# Mutating a minibinder against a Clp R domain-containing protein

The target is a Clp R domain-containing protein from Nocardiopsaceae.

Target sequence: MFERFNSDARQAVINASGESERAAHGVVDDVHLLLGLLTEAAGPAAKVLHDHGASLDDLRTRVHGLSVPAAAPPRRGVLRLPRRSDHRPFTRAAKRSLEGALRAAARRRDRSIGGCHVLVALLDTEDGGARRVLADAGVDVQALRTAAEGRLGTAR

Starting binder sequence: EEEEEEDDDEEVRRLKRRLFDGMVKYWKRQKKKLGEALAEELRQGLYVTARLLGDKAAERFLAAVEQ

All structures and binding effects here are model predictions, and experiments might show something different.

## Step 1: Q44N + V48P + L52W

All three mutations fall in binder helix 2. Q44 rests against target L81 and P82, V48 against F90, and L52 among V13, F90, A94, K95 and L98.

On a quick pass, Q44N + V48P + L52W seems to hurt predicted binding badly. The variant has no reliable placement on the target. Proline probably disrupts the helix, and tryptophan may be too large for its site.

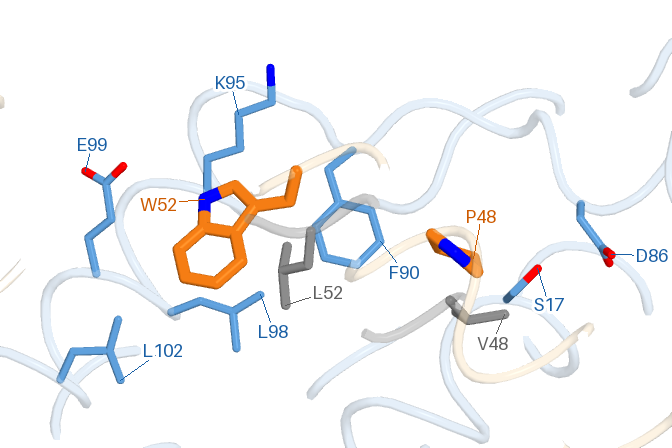
L52W and V48P near target F90, K95 and L98, with old side chains gray, new ones orange and target residues blue. The close-ups each come from a single predicted structure, whose polar contacts are dashed; the text goes by what most predictions agree on, which may be fewer bonds.

## Step 2: L15F + E40Q

L15, in binder helix 1, sits against target F2, L102 and A106. E40, in helix 2, touches target P82.

With L15F + E40Q, the modelled complex seems much more loosely bound, and its arrangement is uncertain. A rigid ring may not fit the hydrophobic patch that takes leucine, though the lost charge at 40 could also matter.

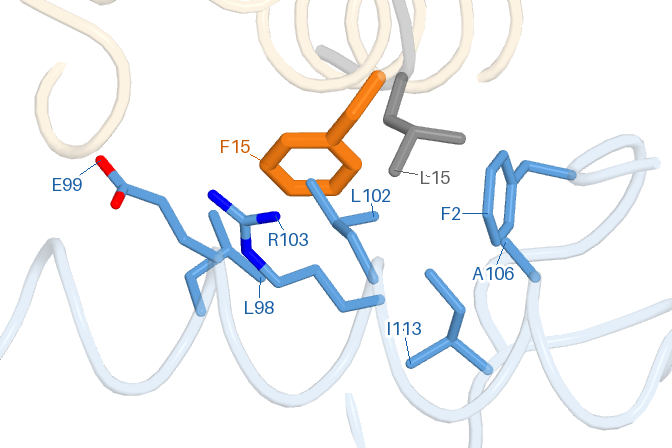
L15F laid onto the earlier pose, beside target F2, L102 and A106.

## Step 3: K16F + Y47K + R51K

Binder K16 forms a salt bridge with target E99. In helix 2, Y47 touches target L81, while R51 hydrogen-bonds to the D86 backbone and lies against H87 and F90.

In predicted binding, K16F + Y47K + R51K makes the binder far inferior to the baseline. No dependable pose emerges. Phenylalanine cannot form the salt bridge, and lysine lacks arginine's flat, hydrogen-bonding guanidinium group, so several losses may add up.

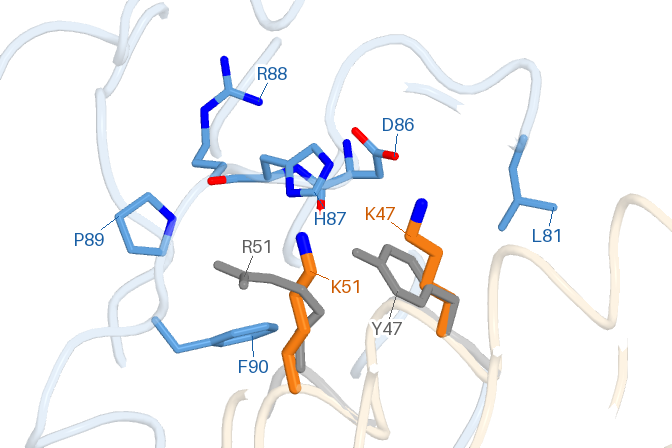
R51K and Y47K laid onto the earlier pose, near target L81, D86, H87 and F90.

## Step 4: D7W + R51S + L62M

Binder D7, in the N-terminal loop, and L62, in helix 3, have no steady target contacts. R51 engages the target loop from D86 to F90.

D7W + R51S + L62M may render the binder far less potent than the baseline at predicted binding. Its position is unresolved. Serine is probably too short to replace arginine's contacts, although the other mutations may contribute.

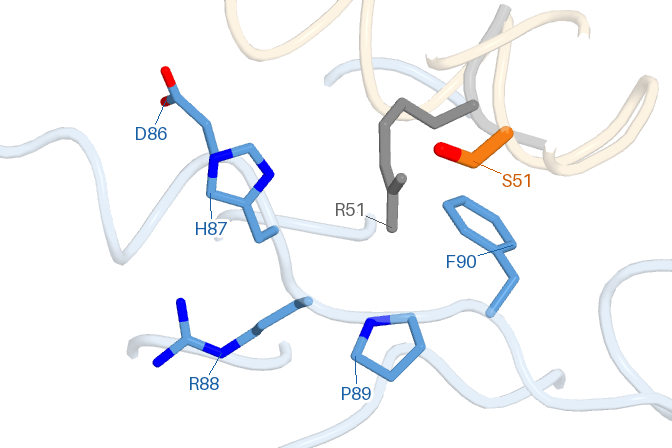
R51S beside target D86, H87 and F90.

## Step 5: Q44F + R51N

Both sites in binder helix 2 face the same long target loop, Q44 at L81 and P82, and R51 at D86, H87 and F90.

At first look, Q44F + R51N seems to hurt predicted binding, and it leaves the docking uncertain. Asparagine can donate hydrogen bonds, but plausibly lacks the reach needed here. The effect of the new ring cannot be separated out.

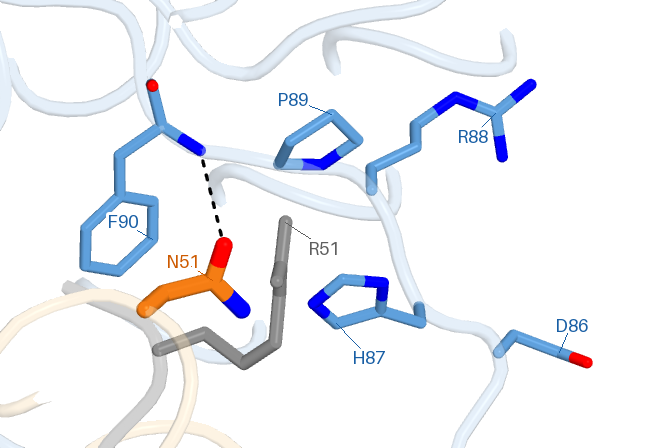
R51N beside the target loop from D86 to F90.

## Step 6: R18M + L52D

R18, in binder helix 1, leans on target M1 and F2. L52 occupies the largely nonpolar site around target V13, F90 and L98.

With R18M + L52D, the complex is predicted to be far more loosely bound. No trustworthy contacts can be read. Burying a carboxylate among nonpolar side chains is a likely cost, and R18M may add another.

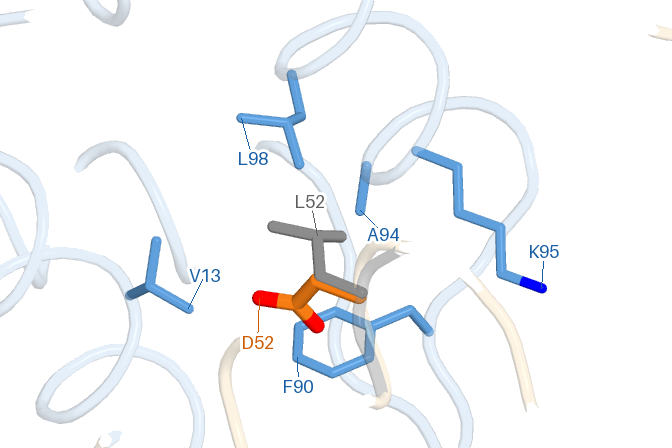
L52D laid onto the earlier pose, among target V13, F90, K95 and L98.

## Step 7: D9N + L46I

D9, in the binder's N-terminal loop, makes a salt bridge with target R103. L46, in helix 2, lies along target R10.

For binding the target, D9N + L46I is expected to leave the binder inferior to the baseline. The pose becomes unreliable. Asparagine gives up the charge pairing, and β-branched isoleucine suits a helix less well than leucine, so either could be responsible.

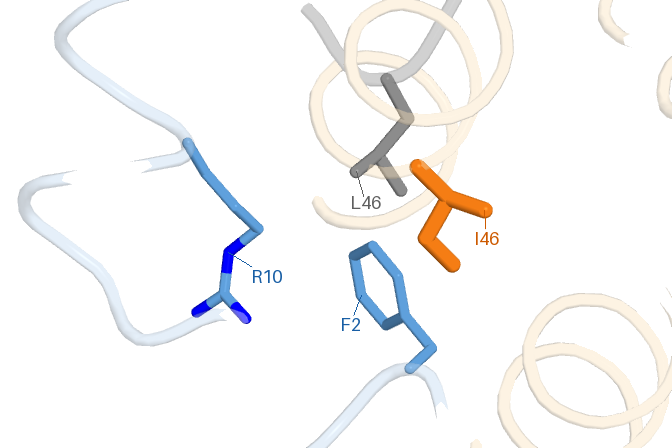
L46I near target F2 and R10.

## Step 8: E5Q + R51N

Binder E5 sits in the N-terminal loop without a lasting target contact. R51 holds target D86, H87 and F90.

E5Q + R51N may make the binder much less potent than the baseline in modelled binding, with no settled pose. This second loss with R51N points toward the missing arginine. It is larger than in step 5, so the accompanying mutations seem to matter too.

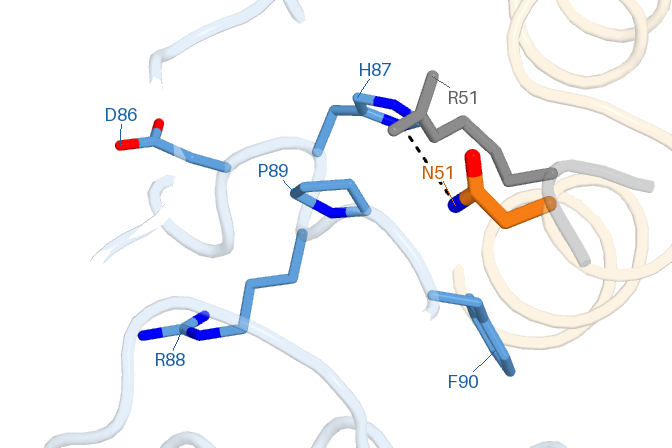
R51N next to target D86, H87, R88 and F90.

## Step 9: D8G + D9N

These mutations remove two negative charges from the binder's N-terminal loop. D8 lies close to the like-charged target E99, and D9 pairs with R103.

A quick pass on D8G + D9N suggests that it hurts predicted binding. The binder cannot be placed with confidence. Any relief of repulsion may be outweighed by the lost salt bridge or a floppier loop.

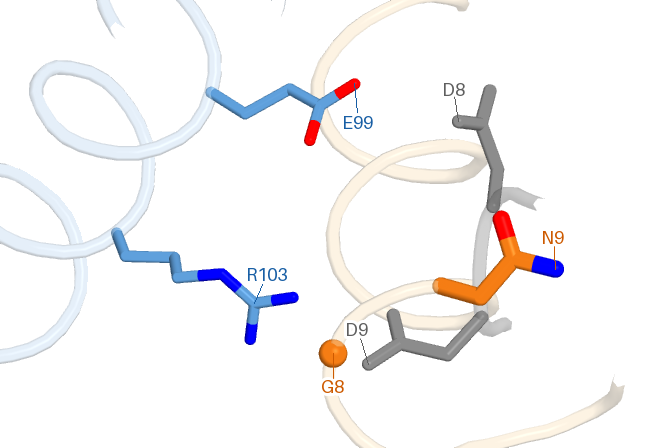
D8G and D9N laid onto the earlier pose, near target E99 and R103.

## Step 10: V12L + G45S + V48M

V12, in binder helix 1, touches target E99. In helix 2, G45 only grazes target I14, and V48 contacts F90.

With V12L + G45S + V48M, the modelled complex seems more tightly bound, and all three are carried forward as the new baseline.

L12 reaches target R103 as well as E99. S45 hydrogen-bonds to R10 and rests against R10 and I14, while M48 spans I14 and F90. Binder L19 also picks up target R4. Modestly longer side chains appear to fill spare room, and all three suit a helix better than the residues they replace. Their individual shares are unknown.

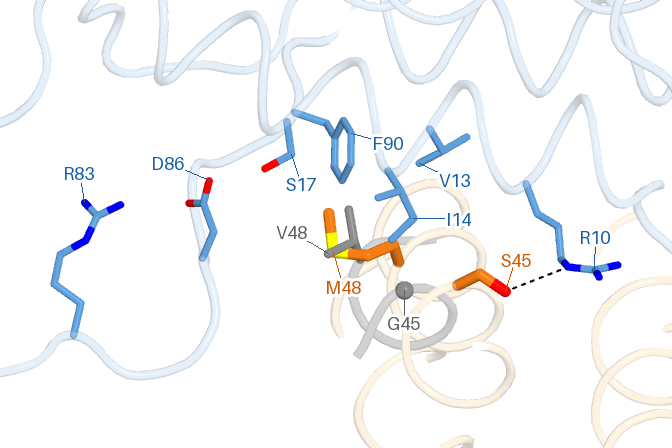
V48M and G45S near target R10, I14 and F90.

## Step 11: L19F + R51N

L19, in binder helix 1, contacts target R4, F5 and L102. R51 now hydrogen-bonds to the backbones of both D86 and R88, besides touching H87 and F90.

In terms of predicted binding, L19F + R51N makes the binder inferior to the baseline.

F19 keeps target F5 and L102 but loses R4, and N51 touches and hydrogen-bonds to H87 alone. The pose shifts, and binder S45 and L46 lose target R10. A bulkier ring, a shorter side chain at 51, or both may unseat the helices.

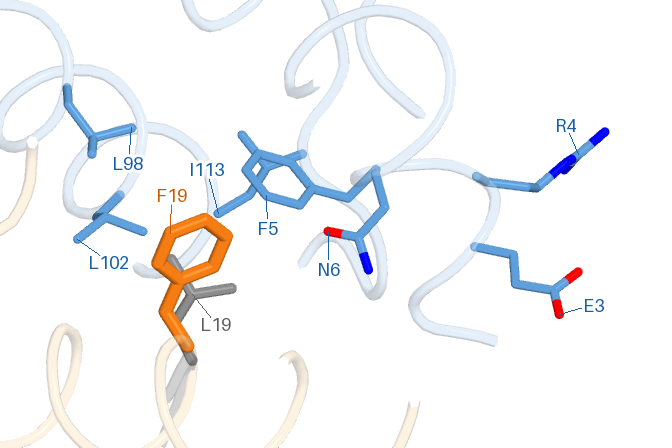
L19F near target R4, F5 and L102.

## Step 12: D7T + G22T + R51W

Binder D7 has no stable target partner, and G22 in helix 1 just brushes target E3. R51 bonds to the target backbone at D86 and R88.

D7T + G22T + R51W is predicted to render the binder far less potent at binding than the baseline. No credible pose remains. Tryptophan offers a flat surface but probably cannot reproduce both backbone bonds, and threonine may crowd position 22.

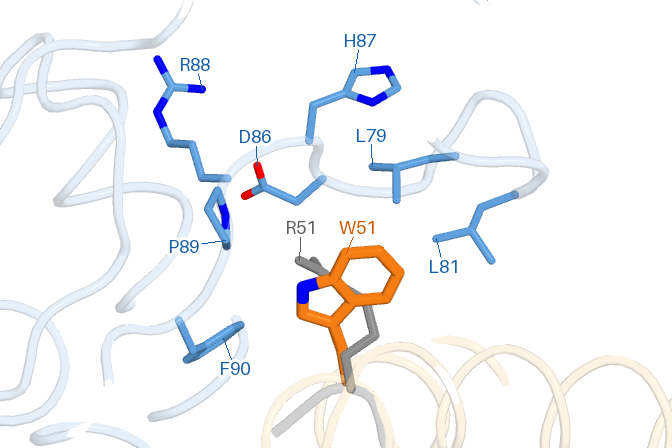
R51W near target D86, H87, R88 and F90.

## Step 13: L42R + R51G

In binder helix 2, L42 makes only glancing contact with target R10, while R51 grips the loop from D86 to F90.

On a quick pass, L42R + R51G seems to hurt predicted binding.

R42 puts a positive charge near target R10, and G51 merely skims F90 and K95. Binder M48 loses target F90, although M23 gains F5 and Y47 gains R84. Repulsion and the missing loop bonds likely outweigh those gains.

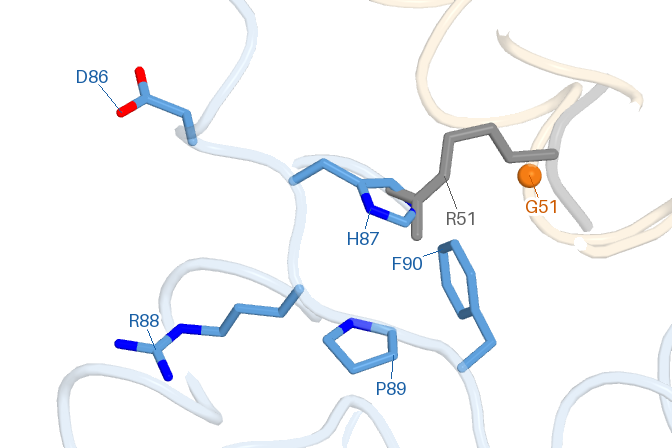
R51G beside target D86, H87, R88 and F90.

## Step 14: D9E + L42F

In the current baseline, binder D9 has no steady target contact, and L42 lightly touches target R10.

With D9E + L42F, the complex is modelled as more loosely bound.

E9 forms a salt bridge with target R103, and F42 still only grazes R10. Binder Q44 gains target I14, while L15 loses R103. These contacts do not clearly explain the decline, but an added salt bridge evidently does not guarantee a better prediction.

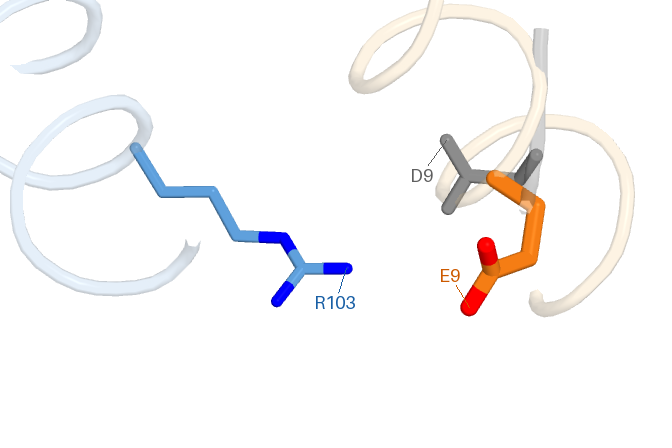
D9E beside target R103.

## Step 15: M48P + T49I + A58G

In binder helix 2, M48 lies across target I14 and F90, and T49 touches F5. A58, in helix 3, makes no lasting target contact.

As for binding, M48P + T49I + A58G is expected to leave the binder far inferior to the baseline. Its placement is unreliable. As in step 1, proline at 48 probably distorts helix 2, and glycine may loosen helix 3.

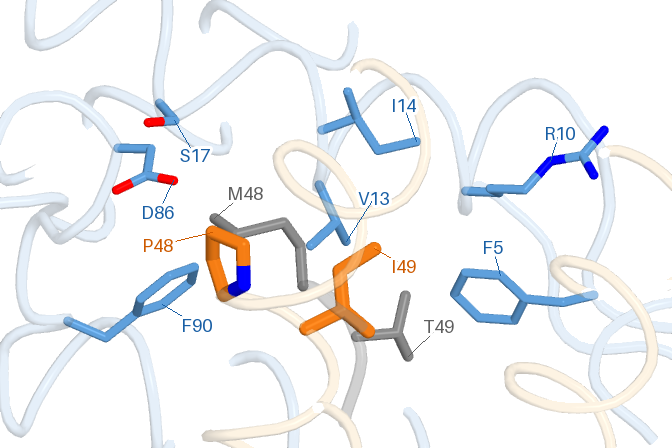
M48P and T49I near target F5, V13, I14 and F90.

## Step 16: L12K + R51H

Binder L12 lies between target E99 and R103, and R51 bonds to the backbone of D86 and R88.

L12K + R51H may render the binder far less potent than the baseline in predicted binding. The complex has no well-defined arrangement. Lysine could pair with E99 but would also approach the positive R103, and histidine is probably too short to stand in for arginine.

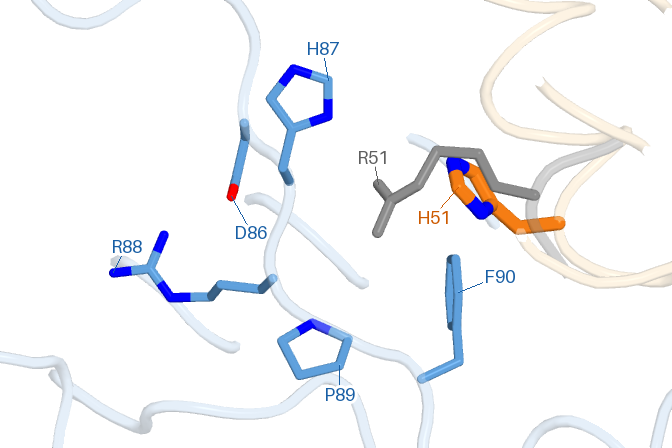
R51H laid onto the earlier pose, near target D86, H87, R88 and F90.

## Step 17: E5D + L52G

Binder E5 has no steady target partner. L52, in helix 2, is surrounded by target V13, F90, A94, K95 and L98.

At first look, E5D + L52G seems to help predicted binding greatly, and the pair is carried into the new baseline.

D5 has no steady contact either. G52 only brushes target F90, K95 and L98, while binder L53 gains E99. Leucine may have been crowding the site, so that removing it lets the helix settle. That would fit the losses with bulky tryptophan and charged aspartate, but it remains an inference, and E5D may contribute.

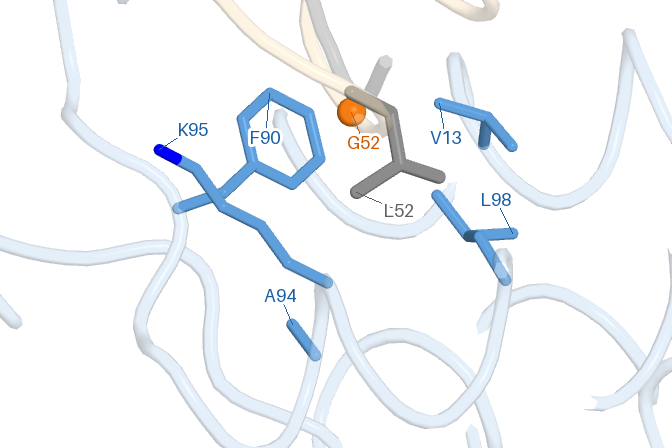
L52G among target V13, F90, K95 and L98.

## Step 18: Y26F + R51Q + L53Y

Y26, in binder helix 1, now rests on target R4. In helix 2, R51 holds the loop from D86 to F90, and L53 contacts L98 and E99.

With Y26F + R51Q + L53Y, the predicted complex seems much more loosely bound, and no pose is dependable. Glutamine lacks arginine's reach and charge, and tyrosine may crowd position 53. The role of the hydroxyl removed at 26 is unclear.

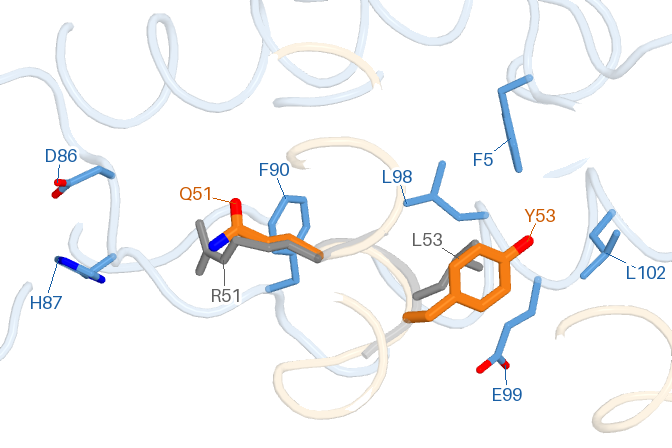
R51Q and L53Y laid onto the earlier pose, near target D86, F90, L98 and E99.

## Step 19: L19A + G22A + T49V

In binder helix 1, L19 contacts target F2, R4, F5 and L102, and G22 grazes E3. T49, in helix 2, touches F5.

In predicted binding, L19A + G22A + T49V puts the binder about on par with the baseline, which stays unchanged.

A19 keeps only target F2 and L102, A22 meets E3, and V49 reaches F5, R10 and V13. Binder R18, M23 and L42 gain target F2, F5 and R10, respectively. Binder E4 loses its salt bridge with target K95, and L53 loses E99. Gains and losses appear to cancel.

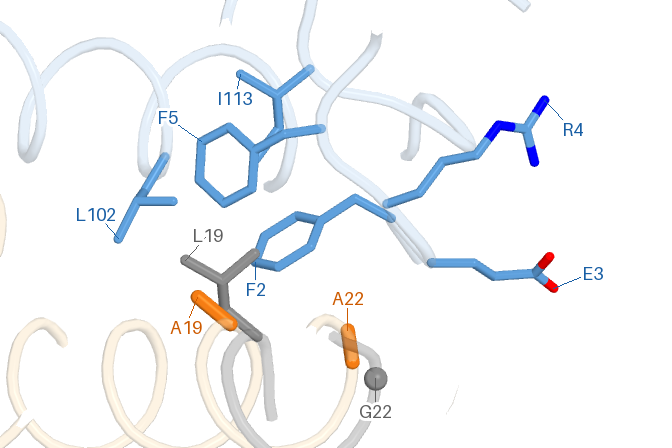
L19A and G22A near target F2, E3, F5 and L102.

## What the predictions favor

The best design is the one from step 17, carrying E5D + V12L + G45S + V48M + L52G. It is predicted to bind far better than the start, with a confidently modelled interface.

Final binder sequence: EEEEDEDDDEELRRLKRRLFDGMVKYWKRQKKKLGEALAEELRQSLYMTARGLGDKAAERFLAAVEQ

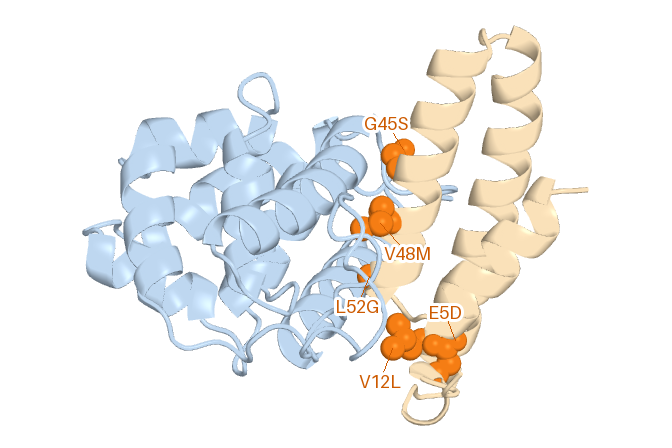
The final complex, with the target pale blue, the binder pale orange and side chains that differ from the start as orange spheres.

On binder helix 1, the predictions favor aliphatic side chains: L12 against target E99 and R103, and L15 and L19 on the patch around F2 and L102. Alanine at 19 is tolerated alongside other mutations. Salt bridges border this patch, joining binder K16 to target E99, D9 and E11 to R103, and E4 to K95.

On helix 2, they favor a small hydrogen-bonding serine at 45 and leucine at 46 for target R10, flexible methionine at 48 across I14 and F90, and leucine at 53 against L98. Glycine does best at 52, despite the nonpolar surroundings. Arginine at 51 has the most consistent support: it bonds to the target backbone at D86 and R88, and every variant replacing it fares worse.

Since no mutation is tested alone, the cautions are inferences. The predictions argue against replacing R51, proline at 48, bulk or negative charge at 52, aromatic rings at 15, 19 or 53, neutralizing D9, and positive charges next to target R10 or R103.